# Editing a minibinder against GspL

The target is GspL, a type II secretion system protein from Gammaproteobacteria.

Target sequence: MSSILEIFFPLCAADPIHWQRRTPDVEHGIWSDVANEQLQQWLQTDAIRLYIPGEWISVWQVELPDVARKQIPTILPALLEEELNQDIDELHFAPLKIDQQLATVAVIHQQHMRNIAQWLQANGITRATVAPD

Starting binder sequence: QDERFRRGRAIFELPQEGRSPPLQFWVTYFANEYAESERMLEIIEEVADEVAEEADDDDVYDALYDRLRERLREELGVELPPR

The predicted pose of the binder on its target:
Amino acid sequence: MSSILEIFFPLCAADPIHWQRRTPDVEHGIWSDVANEQLQQWLQTDAIRLYIPGEWISVWQVELPDVARKQIPTILPALLEEELNQDIDELHFAPLKIDQQLATVAVIHQQHMRNIAQWLQANGITRATVAPD
Amino acid sequence: QDERFRRGRAIFELPQEGRSPPLQFWVTYFANEYAESERMLEIIEEVADEVAEEADDDDVYDALYDRLRERLREELGVELPPR
Repeated sequence: MSSILEIFFPLCAADPIHWQRRTPDVEHGIWSDVANEQLQQWLQTDAIRLYIPGEWISVWQVELPDVARKQIPTILPALLEEELNQDIDELHFAPLKIDQQLATVAVIHQQHMRNIAQWLQANGITRATVAPD
Repeated sequence: QDERFRRGRAIFELPQEGRSPPLQFWVTYFANEYAESERMLEIIEEVADEVAEEADDDDVYDALYDRLRERLREELGVELPPR
């Protein structure tokens, strides 16, 4: 059983990033560029979960045409293009649920995804689960 | 514990070098639809790496499903639903 280190991104970039760990005791703090020996050990041993502002994410449901599964990744953004007022080439689409008739998709701007990836790399984090807060 | 994990709900798999967009799409799908624990996520990522080396983009879903079904059964005793 692995412990989980939770990291919380702020909506406002000027606000601090927070972290929390619940096992064995609840601990929390502000993320800092200055080395924290305990935090660095947890980064190597814990499952890392990064929470991002829910305001970055919209959730859509769309009816799927009768197509083979291999076509869904290509077709899904195009189906949502008619409902979105944004350039789908600038969006990232995360499937949440797909059945034969309906897809539920989370949509986030690609710039947010790139910023998240860059932050993880800068902090030596090679794998993290990213989810909305 | 598993209920808390599922409440995270919108798991985003970050783009990785060497993974095609279709592979990343389906990995995200399997993570969101089926993952109930950190170990299941680890297994999904391990299988994704194997599939990235072997499967054409057209075969990615089936390659992921078949490998995950076997790995989850063997390691965790979990059965994936049929397609």

Every structure and binding effect described here is a computational prediction, with no experimental measurement behind it.

## The binder's N-terminal loop and first helix

What's the binding verdict on G8F, at a binder loop glycine that only grazes target A131 and P132? Unfavorable: predicted binding is far weaker, and the variant cannot be placed reliably on the target. A phenyl ring may not fit here, or the loop may need glycine's backbone freedom. The starting design remains the template, the best design so far and the one that receives the next edit.

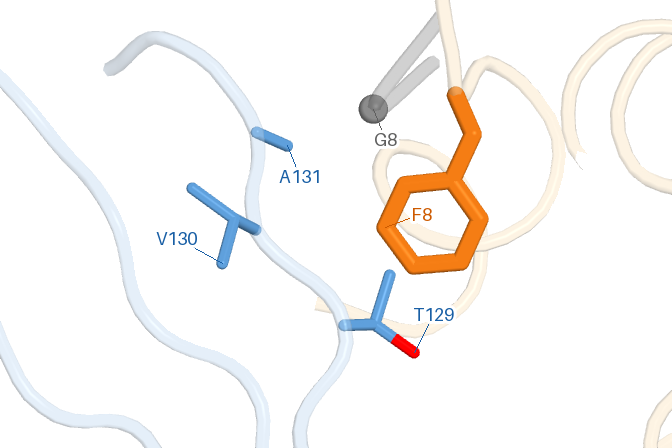
G8F is overlaid on the template's pose near target T129, V130 and A131, with the old residue gray, the new one orange and target residues blue. Only one of the repeated predictions is pictured each time, with dashes for its possible hydrogen bonds; the text goes by what most predictions agree on, which may be fewer bonds.

Is E33N, which replaces a first-helix glutamate salt-bridged to target K97, neutral as far as binding goes? Yes, it is predicted to be about neutral, so the template stays. N33 hydrogen-bonds to the backbone of target L96, which may make up for the lost charge pair.

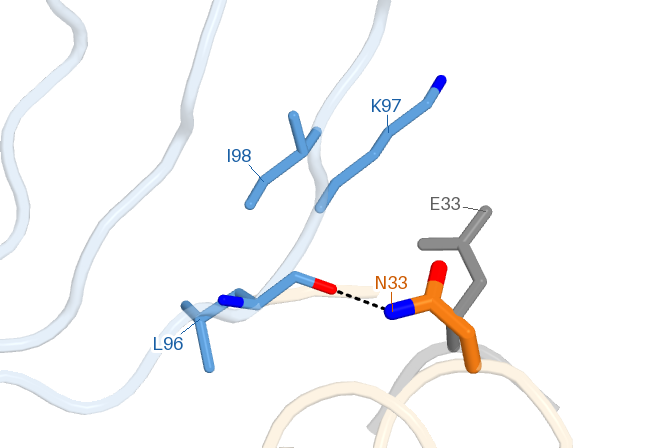
E33N is shown beside target L96, K97 and I98.

Does R4I, which removes a loop arginine lying near the similarly charged target R22, damage the interface? No, it is predicted to benefit binding, and this variant becomes the template. The isoleucine rests against target R49, T129 and A131. Nearby, binder D2 gains a salt bridge to target R49, while target P132 gains a backbone hydrogen bond from binder R9 and a contact with binder F12. Trading charge repulsion for nonpolar packing probably helps the whole loop settle.

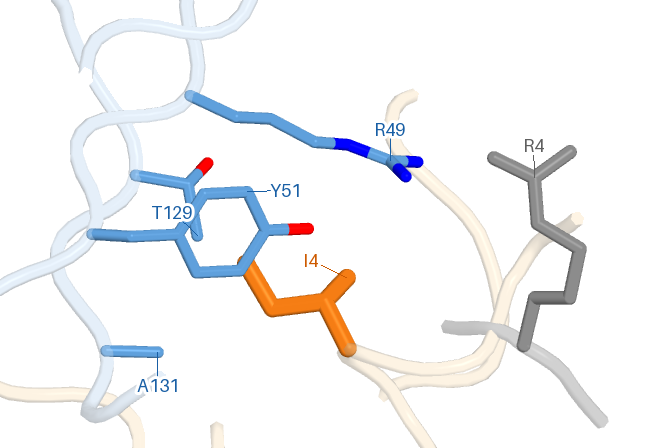
R4I is shown with target R49, Y51, T129 and A131, the old binder overlaid on the new pose.

Is Q24N, at a first-helix position with no lasting target contact, predicted to strengthen or weaken binding? It is predicted to strengthen it, and the template now carries R4I/Q24N. The shorter amide only brushes target H92, and target K97 now lies against binder E33 and no longer against binder Y29. These small shifts do not clearly explain the gain.

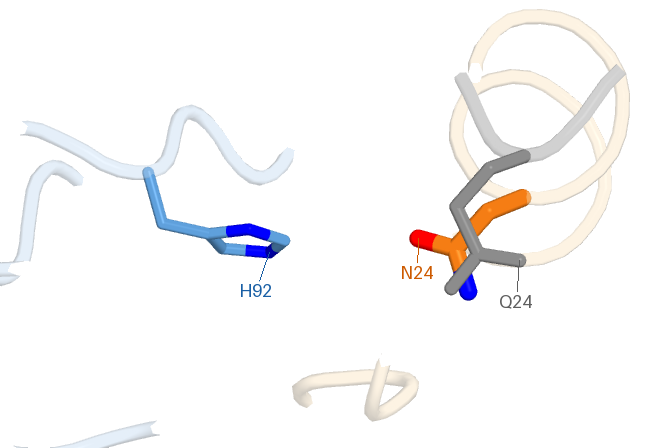
Q24N is shown beside target H92.

Is E33K likely to hurt the interaction, given that binder E33 both leans on target K97 and forms a salt bridge with it? Yes, it is expected to hurt badly, and the edit is dropped. No dependable bound arrangement emerges. Since an uncharged asparagine is tolerated here in the starting design, the likely trouble is placing a positive charge beside the target's lysine, more than losing the bridge.

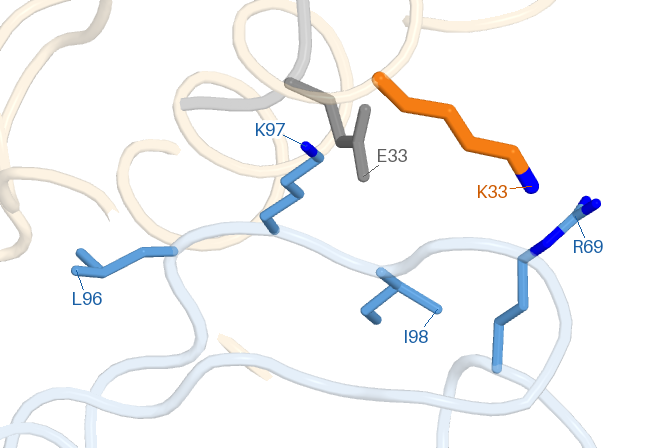
E33K is shown with target R69, L96, K97 and I98.

## Hydrophobic patches under the loop and first helix

Should the L14D variant bind worse than the template, whose loop leucine nestles against target M113, I116, A117 and V130? Yes, far worse by prediction, so the leucine stays. D14 makes no stable contact, and binder I11 and L41 both lose their hold on target T129. A carboxylate is costly to bury among nonpolar side chains, and its failure to settle there may disturb other contacts.

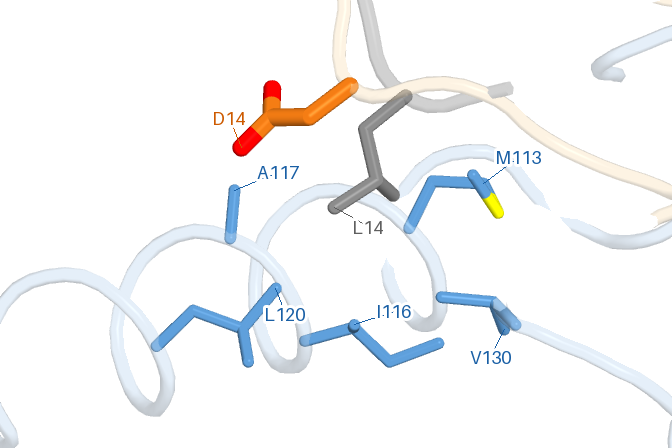
L14D is shown with target M113, I116, A117, L120 and V130.

What's the verdict on E13I, where the binder's loop glutamate only skims target H92 and M113? Unfavorable: computed binding is much weaker, with no trustworthy placement, and the template is unchanged. The glutamate's faint contacts do not explain this. One possibility is that isoleucine, which branches close to the backbone, distorts the loop between the well-packed binder residues F12 and L14.

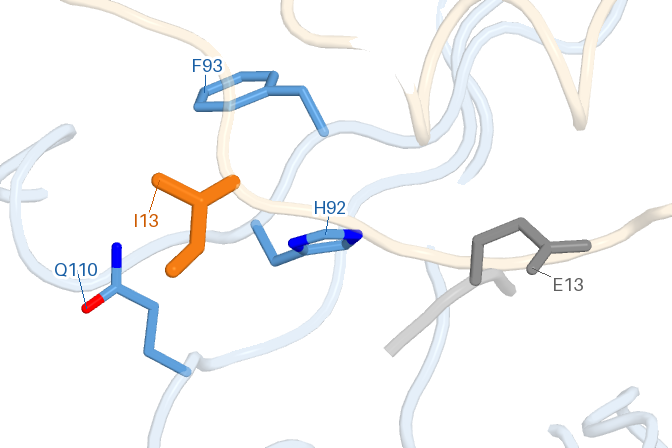
E13I is overlaid on the template's pose near target H92, F93 and Q110.

Is F25Y a neutral edit, at a first-helix ring that sits against target I72, P73, L76, P95 and I98? No, it is predicted to be highly detrimental and is not kept. The position of the binder becomes uncertain. Tyrosine adds only a hydroxyl, but in such nonpolar surroundings that group may lack both room and a hydrogen-bond partner.

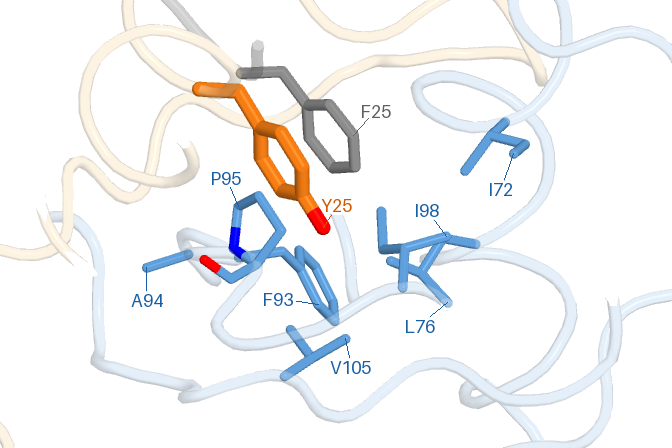
F25Y is overlaid on the template's pose among target residues including I72, L76, P95 and I98.

Does L14Y damage the interface, where the binder's leucine meets target M113, I116, A117 and V130? Yes, modelled binding suffers greatly, and the template keeps its leucine. No convincing complex is found. The long, rigid phenol may be unable to fit a patch that suits a smaller aliphatic side chain.

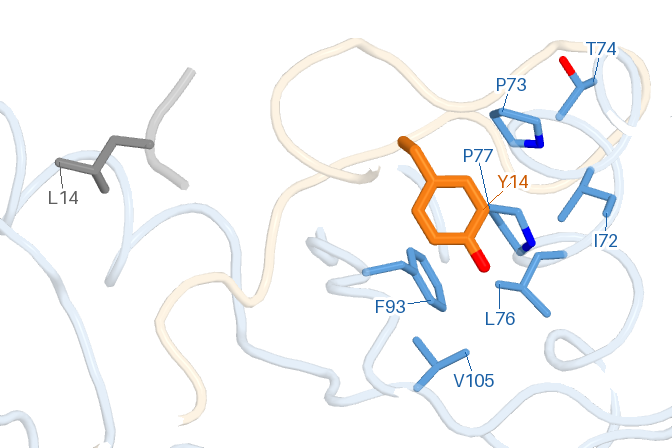
L14Y is overlaid on the template's pose, with target residues including I72, P73, L76 and F93.

## The target's strands around R49 and T129

Is I4R predicted to strengthen or weaken binding, now that the binder's isoleucine lies across target R49, Y51, T129 and A131? It is predicted to weaken it sharply, leaving the binding mode unresolved, and is discarded. Restoring arginine probably sacrifices the packing and brings a positive charge back toward the target's arginines. The direction agrees with the earlier R4I result, this time with Q24N present.

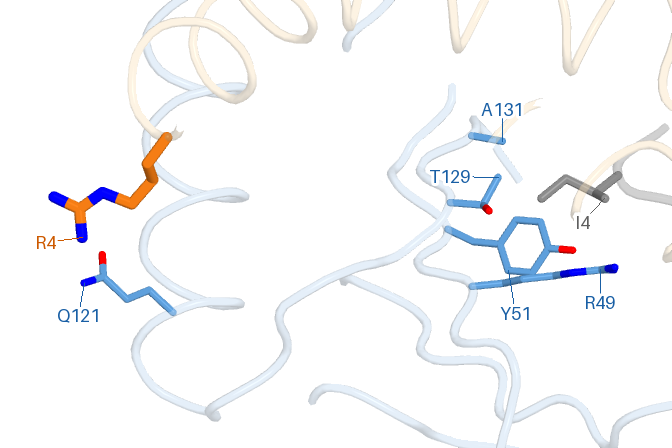
I4R is overlaid on the template's pose near target R49, Y51, Q121, T129 and A131.

Is I4T likely to hurt the interaction, putting threonine where that same isoleucine meets target R49, Y51, T129 and A131? Yes, it is expected to hurt, though less than arginine, and isoleucine stays. T4 only lightly touches R49 and the target's own I4. Binder R9 gains contact with target Y51, but binder D2 loses its salt bridge to target R49. Packing is also lost between binder L14 and target A117, and between binder E33 and target K97. Threonine is branched like isoleucine, but seems too small and polar to cover this surface.

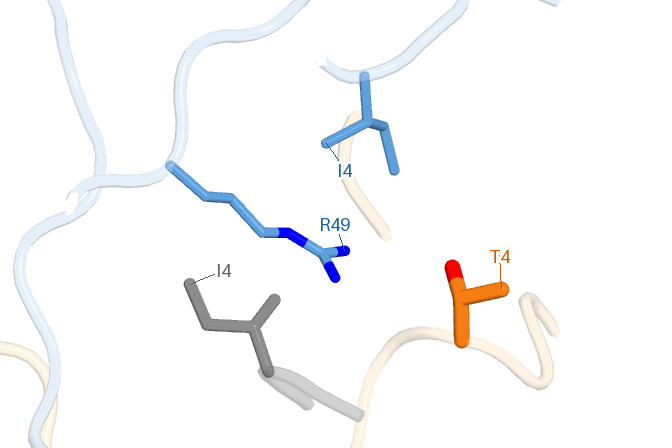
Binder edit I4T is shown with target I4 and R49, the old binder overlaid on the new pose.

## The target's strand at P95 to I98

Should the E33Y variant bind worse than the template, in which the glutamate rests on target K97 and pairs with its charge? Yes, it is predicted to bind far worse, so it is set aside. There is no reliable structure from which to read new contacts. Asparagine also removes the charge without this penalty, which suggests that tyrosine's bulk is the problem.

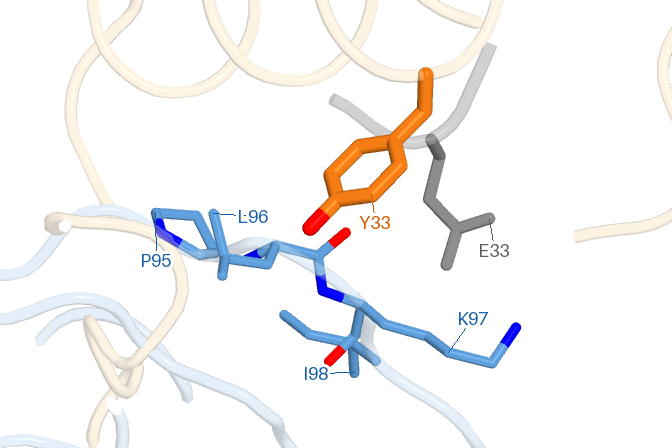
E33Y is overlaid on the template's pose beside target P95, L96, K97 and I98.

What's the binding verdict on N32W, which replaces a first-helix asparagine that hydrogen-bonds to the backbone of target P95 and touches target L96? Unfavorable: predicted binding is far weaker, no clear docking emerges, and N32 is retained. Tryptophan probably cannot reproduce the small amide's hydrogen-bond geometry, and it may wedge the helix away from the strand.

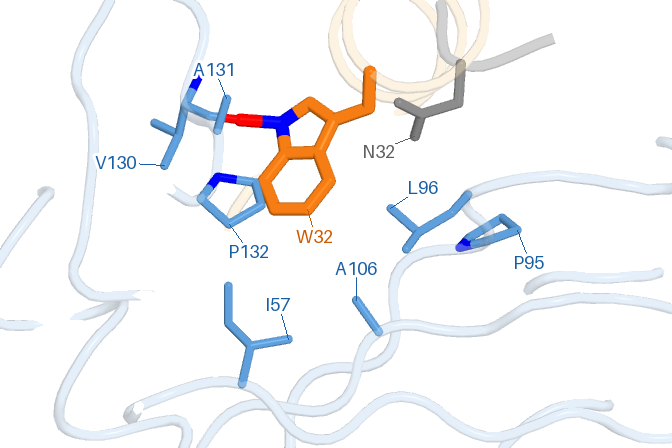
N32W is shown among target residues including I57, P95, L96 and P132.

## The nonpolar surface around target M113 and V130

Is L14F neutral for binding, as a swap of one hydrophobic residue for another against target M113, I116, A117 and V130? No, it is computed to be very detrimental, and the template stands. The variant finds no well-defined place on the target. Because phenylalanine fares poorly just as tyrosine does, the hydroxyl alone is unlikely to be at fault. Taken with L14D, this suggests the site needs leucine's shape as well as its nonpolar character.

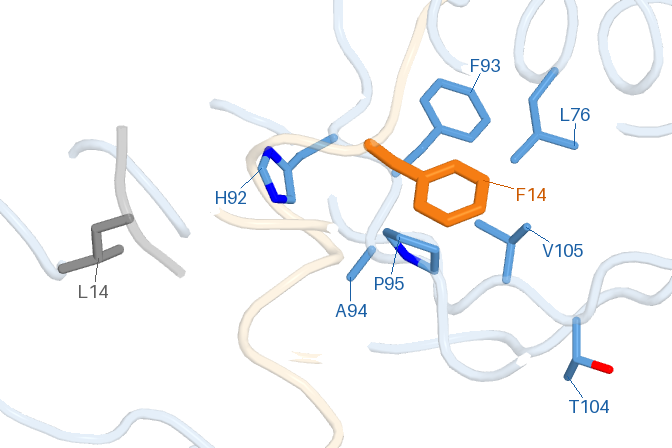
L14F is overlaid on the template's pose, with target residues including L76, H92, F93 and P95.

Binder F12 sits among target I52, I57, A94, A106, I108, M113, V130 and P132, and shares a backbone hydrogen bond with V130. Does F12M damage the interface? Yes, predicted binding suffers heavily, and the edit is rejected. The complex can no longer be modelled with confidence. Methionine could make the same backbone bond, so the likelier cause is that its slim, flexible chain fills the pocket less well than the ring.

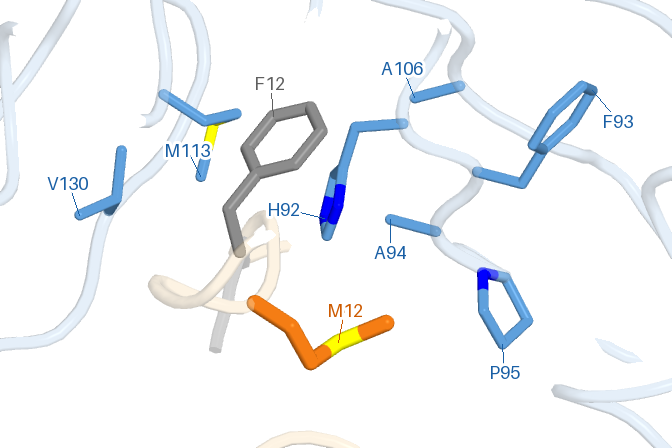
F12M is shown among target residues including A94, A106, M113 and V130.

## The binder's tyrosines facing target R69 and P95

Is Y61Q, which replaces a third-helix tyrosine lying against target R69, predicted to strengthen or weaken binding? It is predicted to weaken it greatly, with no credible bound position, so Y61 stays. An aromatic face can pair favorably with arginine in a way glutamine cannot, although this contact alone does not clearly account for so large a loss.

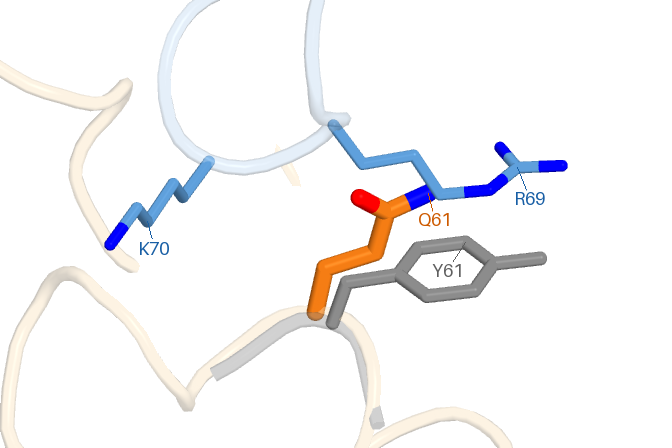
Y61Q is overlaid on the template's pose near target R69 and K70.

Is Y29N likely to hurt the interaction, given that this first-helix tyrosine covers target P95 and I98? No, predicted binding stays about the same, and the edit is not carried forward. N29 still meets target P95 but no longer reaches I98, and binder E33 loses its salt bridge to target K97. Both the ring and the bridge appear dispensable, the latter in keeping with E33N.

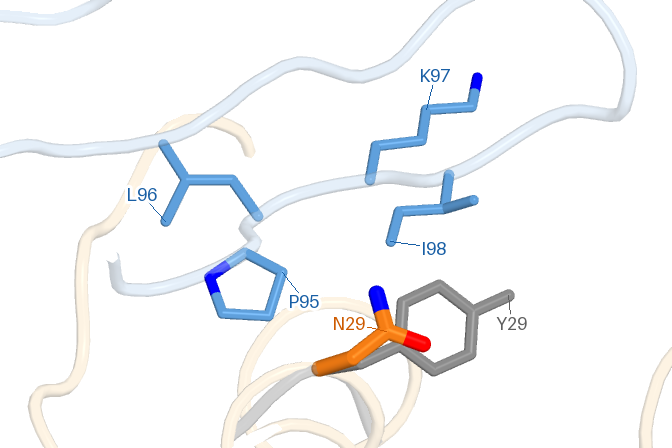
Y29N is shown beside target P95, L96, K97 and I98.

## The whole interface

The best design overall is R4I/Q24N, which is predicted to bind far better than the starting binder and has a confidently modelled interface.

Its sequence is: QDEIFRRGRAIFELPQEGRSPPLNFWVTYFANEYAESERMLEIIEEVADEVAEEADDDDVYDALYDRLRERLREELGVELPPR

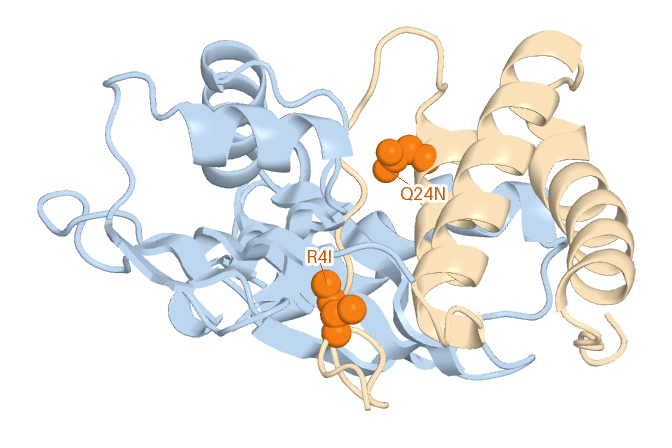
The final complex is shown with the target pale blue, the binder pale orange and the side chains changed by R4I/Q24N as orange spheres.

What does GspL want from a binder? The predictions favor a loop with closely fitted hydrophobic side chains: isoleucine at position 4 over target R49, Y51, T129 and A131, phenylalanine at 12 in the pocket beside target V130, and leucine at 14 against the target helix bearing M113 and I116. They also favor keeping binder G8 and E13, perhaps for the loop's shape.

On the binder's helices, they favor phenylalanine at 25 against the nonpolar patch around target L76, a small amide at 32 for the backbone of target P95, and tyrosine at 61 against target R69. Asparagine is preferred to glutamine at 24, for unclear reasons. Positions 29 and 33 are more forgiving, each accepting asparagine on its own.

The predictions argue against positive charge at binder positions 4 and 33, added polarity at 4, 14 and 25, and aromatic bulk at 8, 14, 32 and 33. Even swaps that preserve hydrophobicity, such as F12M and L14F, are strongly disfavored, so shape appears to matter here alongside chemistry.